User: The target is the DUF2285 domain-containing protein from Sandaracinobacter neustonicus.

Target sequence: MVESSPVTLDEPPAAEAITAYDHAHLTLYLQLLDFAQCGGDWQQGVREIFEADPTIDPERSRHVYEAHLARARWISEKGYRGLVSGS

Starting nanobody, numbered sequentially: EVQLLESGGGLVQAGDSLRLSCAASGRTFSLTASGWFRQAPGKEREFVAAINLIGGSTYYADSVKGRFTISRDNAKNTVYLQMNSLKPEDTAIYYCAAISFERLLYNFGGGPPEYWGQGTQVTVSS

Here is the predicted structure of the unmutated complex.
Amino acid sequence: MVESSPVTLDEPPAAEAITAYDHAHLTLYLQLLDFAQCGGDWQQGVREIFEADPTIDPERSRHVYEAHLARARWISEKGYRGLVSGS
Amino acid sequence: EVQLLESGGGLVQAGDSLRLSCAASGRTFSLTASGWFRQAPGKEREFVAAINLIGGSTYYADSVKGRFTISRDNAKNTVYLQMNSLKPEDTAIYYCAAISFERLLYNFGGGPPEYWGQGTQVTVSS
């Protein structure tokens, strides 16, 4: 059964704060972070995580993968900094 | 829901080493960062060390840099604090803390860490 999936843009909205798009794509971000940490390549990530064919429009597909991974990493770094700021 | 359990504290002599462990259980796949804080009697809790669970970056308080090393073992869902060259000033209750990716989305890193352990006592005598 396909869950009601939010619309996936080529890039997450660029913002210094968490957006509604980010909230809607929590699972996607977690999958990307785990996949990249295990050494996965972008073509397999597009196929497995975005459920798309990376050979159809490879430049766009790579961009979509990399942009979402970069957003997820940026968000992760904010959590890291929150621990440093403490209490 | 995540639970954190510290272990490895104890009484040691100045110059000794200890390794603290922080074992995480529950929804650990969503954790993005973990760290250690400590609180000595009569003092405010202070940051000790942090590790980015995604990228592996580390950060240390100046007072422990060069002596303490934070690390992780993903297979065991455990974060470690290796404390070398211990000093009486390191005496404190050491707390493990962590934050999830989900908490970041709701609070954007504001406020205190989401999860805390119960603490483990480290006492360093001269």

Expert: Every structure and binding outcome here is a computed prediction, never a measurement.

User: The first trial is L104R+G111D, in the binder's CDR3. L104 packs against target I75, S76 and G79, while G111 grazes G86. Where does this variant stand against the starting design?

Expert: Far behind, as predicted, with no reliable pose. Arginine may suit that uncharged patch poorly, though the aspartate could also be responsible.

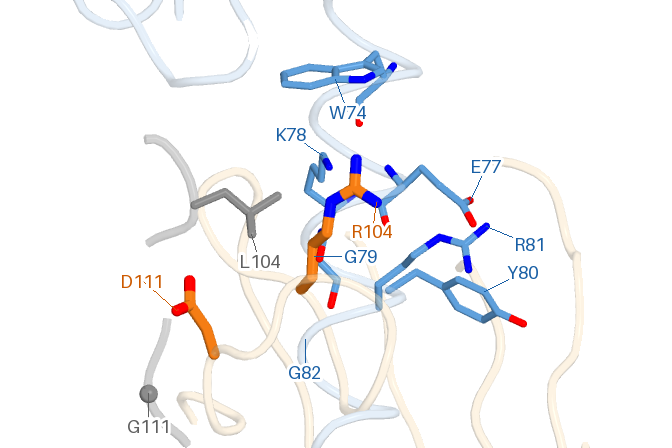
L104R+G111D overlaid near target K78, G79 and G82, with old side chains gray, new ones orange and target residues blue. The close-ups each come from a single predicted structure, whose polar contacts are dashed; the discussion ignores those that don't recur across predictions.

User: Is binding worse or better with Y59I+F101V? Y59 in CDR2 contacts target Y80 and V84. F101 in CDR3 nestles among target L26, Y29, L30, L33, A72 and I75.

Expert: Predicted worse, with no dependable pose. Valine probably underfills that hydrophobic pocket, but Y59I may contribute.

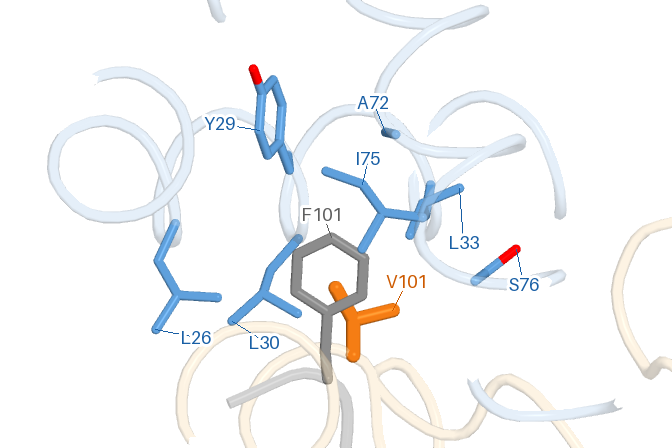
F101V beside target L26, Y29, L30 and I75.

User: Would you expect F101T+G109S+P113Y to loosen the hold? In CDR3, F101 fills that pocket, G109 brushes target G82, and P113 rests on target L83.

Expert: Yes, the predicted hold loosens greatly, and the pose is uncertain. A small, polar threonine in an oily pocket is the likeliest culprit.

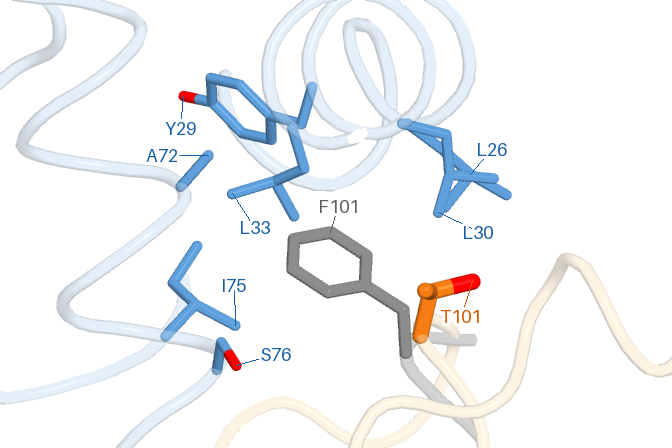
F101T overlaid near target L26, Y29, L33 and I75.

User: Where does N52F+F101L+F108D stand? Besides pocket residue F101, it replaces CDR2's N52, which hydrogen-bonds to target S76 and E77, and CDR3's F108, which lies against target A17, I18, W74 and K78.

Expert: Far behind in the predictions, without a convincing pose. Removing two aromatic rings and a hydrogen-bonding amide together may cost too much.

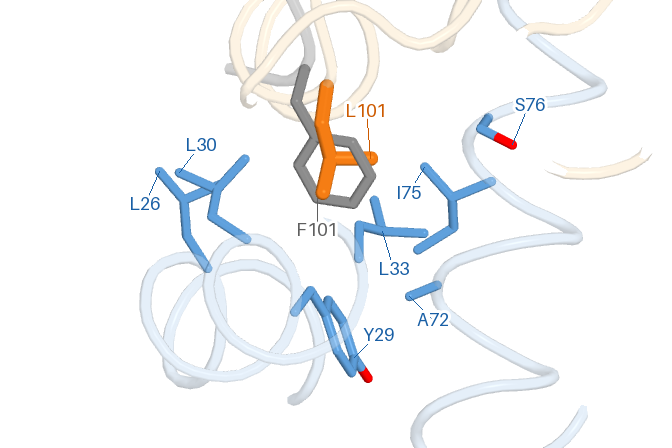
F101L among target L26, L30, L33 and A72.

User: Is binding worse or better with S100T+P113Y? S100 in CDR3 has no lasting target contact, and P113 sits on target L83.

Expert: Predicted much better, making this the running best. T100 also stays off the target, and Y113 keeps L83. Binder A50 and S57 gain backbone hydrogen bonds to target Y80, while framework F47 loses packing. The binder may seat differently, but neither mutation can be credited alone.

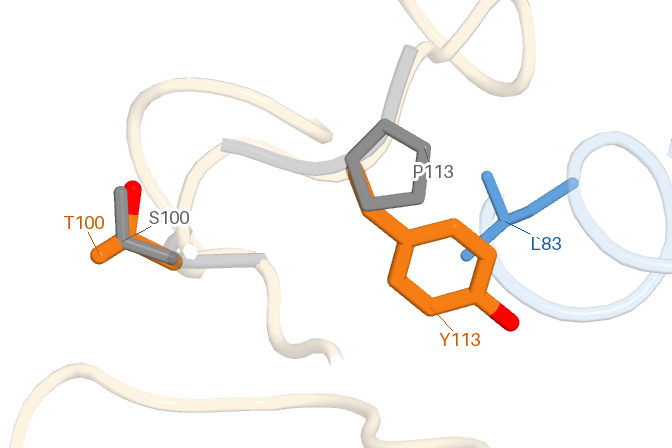
S100T+P113Y overlaid near target L83.

User: Would S57W+L104Y loosen the hold? S57 in CDR2 hydrogen-bonds to target E77 and Y80, and L104 lies against target S76 and G79.

Expert: Yes, it is predicted to loosen sharply, leaving no trustworthy pose. Large rings may crowd these close approaches.

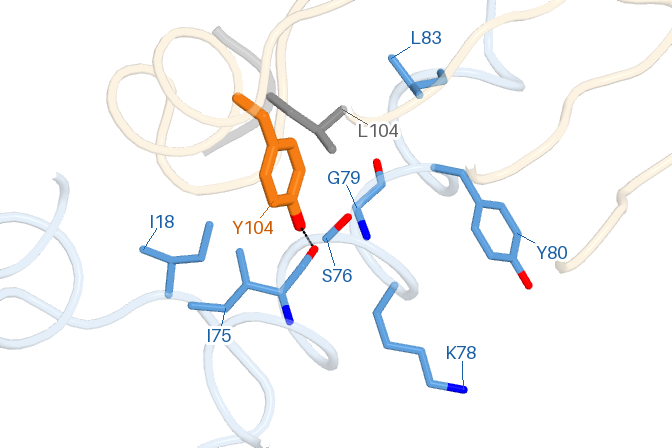
L104Y near target I75, S76 and G79.

User: Where does F29N+L53T stand against the running best? F29 in CDR1 skims target D34, and L53 in CDR2 makes a backbone hydrogen bond with target Q37.

Expert: Far behind, by prediction, with no reliable pose. Such sparse contacts don't explain it; these residues might support the loops' shapes.

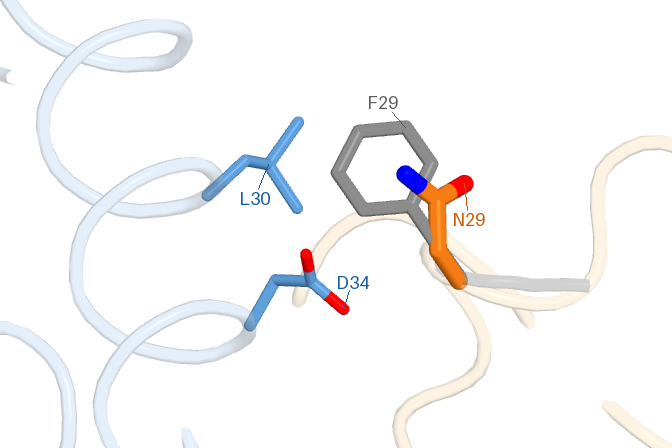
F29N overlaid near target L30 and D34.

User: Is binding worse or better with T32V+L104V+F108N? T32 in CDR1 hydrogen-bonds to target S76. L104 touches target S76 and G79, and F108 spreads over I18, W74, I75, K78 and G79.

Expert: Predicted better, and it becomes the running best. V32 packs against target S76, V104 against I75, and N108 against I18 alone. Binder F101 gains target A72, although the A50 and S57 backbone bonds go. Smaller side chains may let CDR3 settle more snugly.

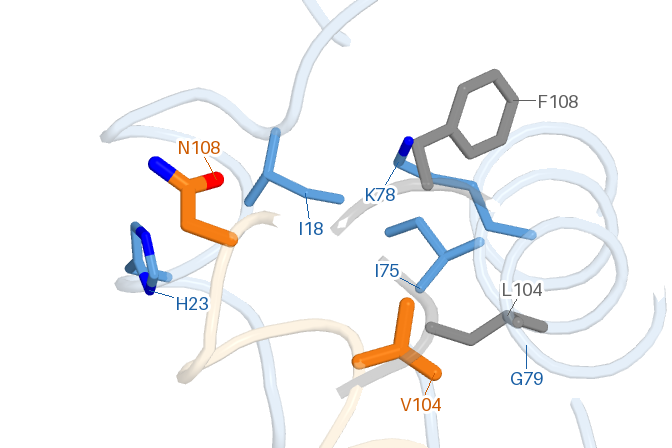
L104V and F108N overlaid near target I18, I75 and G79.

User: Would N52T+S57D loosen the hold? N52 hydrogen-bonds to target E77 and leans on Y80, which S57 now only grazes.

Expert: Yes, considerably, in the prediction. T52 keeps Y80 but loses the hydrogen bond, and D57 puts a negative charge beside E77. Both plausibly hurt.

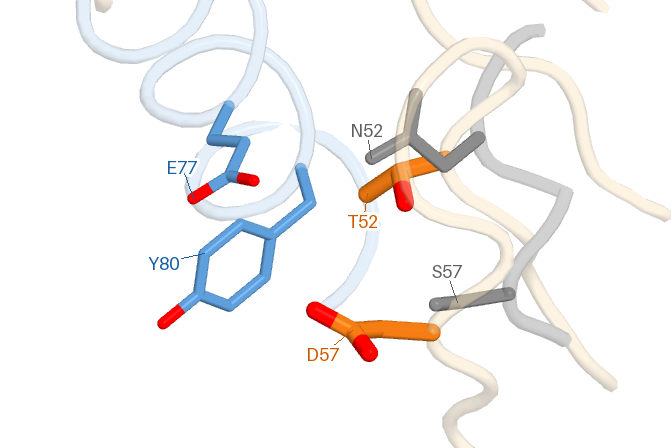
N52T+S57D beside target E77 and Y80.

User: Where does L105F+N108Q stand? L105 in CDR3 packs against target I18, L26 and I75, and N108 against I18.

Expert: Far behind the running best, as modelled. F105 additionally reaches target D22, H23 and Y29, while Q108 only skims the surface. The ring may wedge CDR3 out of position despite touching more.

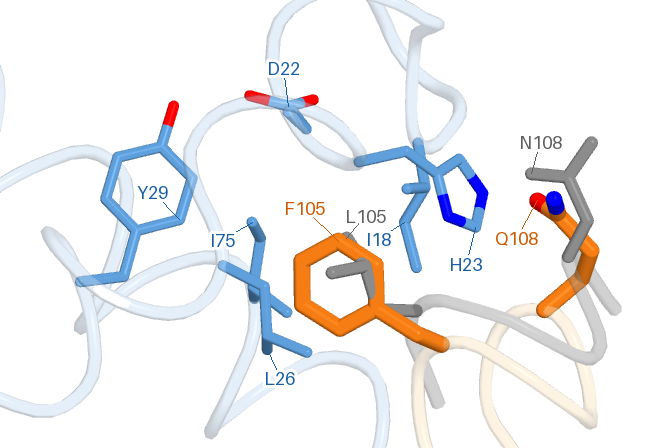
L105F+N108Q near target I18, D22, H23 and Y29.

User: Is binding worse or better with I99L+V104T+Y106R, all in CDR3? I99 contacts target G79 and L83, V104 contacts I75, and Y106 brushes H23 and L26.

Expert: Predicted worse. L99 keeps its partners, T104 adds G79, and R106 just grazes H23. A hydroxyl against hydrophobic I75 may be unfavorable, though the contacts hardly settle it.

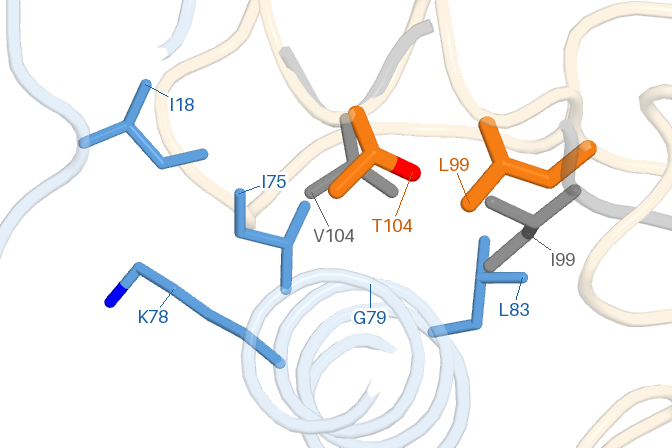
I99L and V104T near target I75, G79 and L83.

User: Would F101L+L105F loosen the hold? F101 occupies the pocket, and L105 sits alongside on target I18, L26 and I75.

Expert: Yes, a large loosening is predicted. L101 trades target A72 for S76, and F105 again spreads toward D22 and H23. Moving the ring from 101 to 105 apparently mismatches both sites, though F105 alone could account for it.

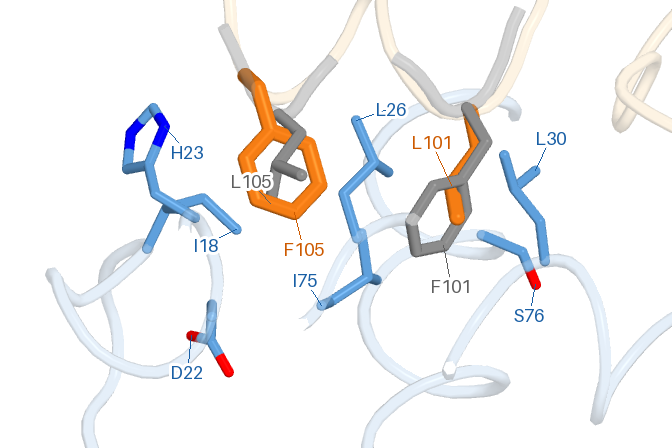
F101L+L105F among target D22, H23, L26 and L30.

User: Where does I51T+L53K+V104I stand? In CDR2, I51 grazes target Y80 and L53 grazes Q37, while V104 rests on target I75.

Expert: Behind the running best, by prediction. T51 still skims Y80, K53 makes a backbone hydrogen bond with Q37, and I104 adds S76 and G79. Binder I54 shifts from target S76 to R73. These contacts offer no clear explanation.

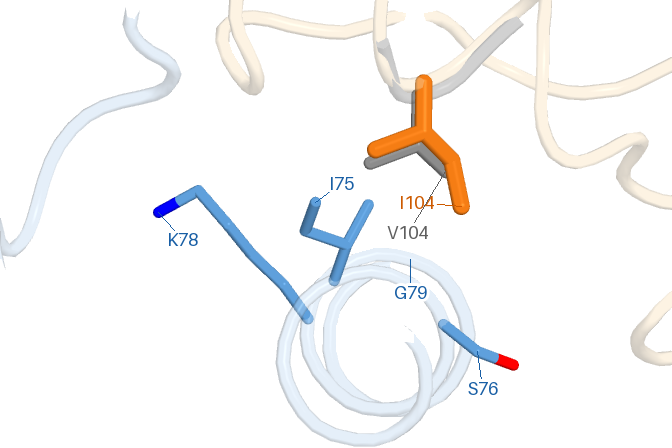
V104I near target I75, S76 and G79.

User: Is binding worse or better with V32S+G35V, in CDR1? V32 packs against target S76, and G35 lightly touches L83.

Expert: Predicted much worse. S32 scarcely reaches S76, and V35 has no lasting contact. Lost packing may matter, or valine may crowd the nanobody's own fold.

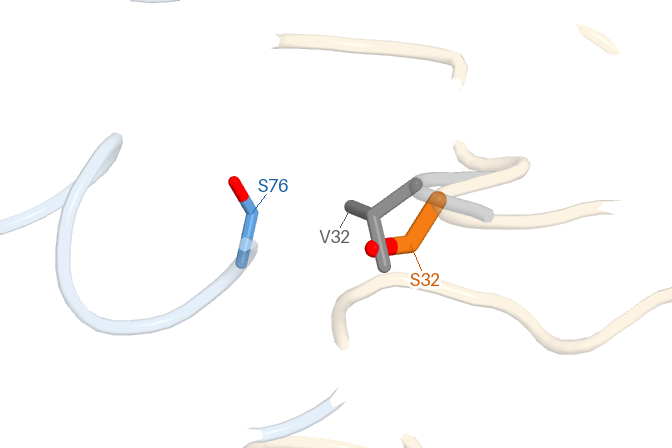
V32S beside target S76.

User: Would G35W+S57Y+L105N loosen the hold? G35 and S57 brush target L83 and Y80 respectively, and L105 covers I18, L26 and I75.

Expert: Yes, the predicted hold is far looser, with no credible pose. Asparagine probably suits that hydrophobic patch badly, and either new ring could clash.

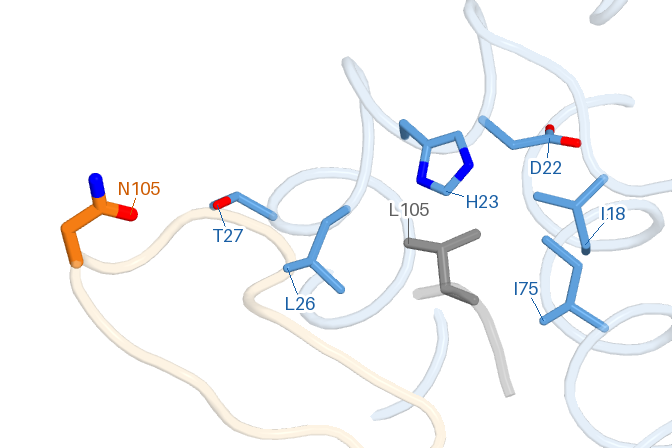
L105N overlaid near target I18, L26 and I75.

User: Where does A33V+S34A stand? In CDR1, A33 packs against target Y80, and S34 grazes L83.

Expert: Ahead in the predictions, so it becomes the running best. V33 contacts both Y80 and L83, while A34 makes no steady contact. Binder N108 gains a hydrogen bond to target H23. Valine plausibly fills spare hydrophobic space, though S34A may also help.

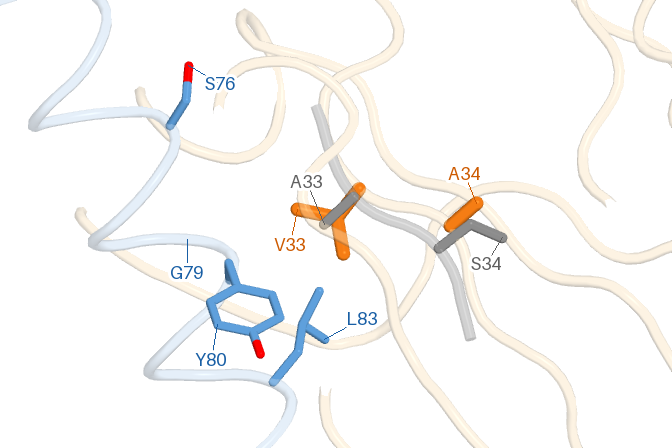
A33V+S34A near target Y80 and L83.

User: Which design is best overall?

Expert: That one, which carries T32V+A33V+S34A+S100T+L104V+F108N+P113Y. It is predicted to bind far better than the start, with a confidently modelled interface.

Final sequence: EVQLLESGGGLVQAGDSLRLSCAASGRTFSLVVAGWFRQAPGKEREFVAAINLIGGSTYYADSVKGRFTISRDNAKNTVYLQMNSLKPEDTAIYYCAAITFERVLYNNGGGPYEYWGQGTQVTVSS

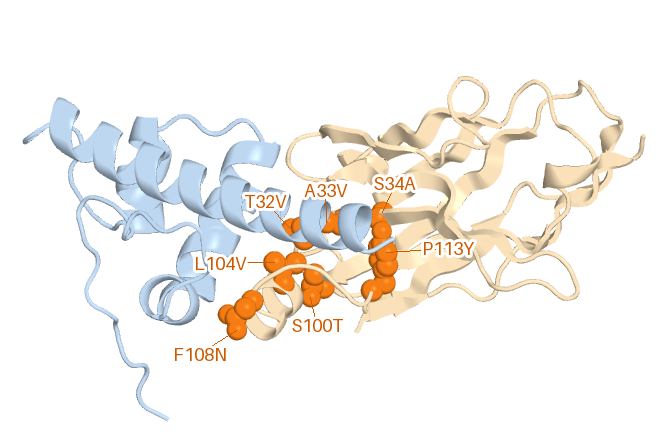
The final complex, with the target pale blue, the binder pale orange and changed side chains as orange spheres.

User: What does this target want from a binder?

Expert: The predictions favor fitted hydrophobic side chains on two mostly helical surfaces. On one, binder F101 fills the pocket around target L26, Y29, L30, L33, A72 and I75, with L105 covering I18 and compact V104 against I75. On the other, binder V33 and Y113 cover target L83, while CDR2 holds Y80 through packing and backbone hydrogen bonds at T58 and Y59. Between them, binder V32 rests on target S76. Asparagines suit binder positions 52 and 108, hydrogen-bonding to target E77 and H23.

The predictions disfavor shrinking binder F101, bulky or polar residues at 104 and 105, replacing G35, and acid or large rings at 57. Because every trial combines mutations, these preferences remain inferences.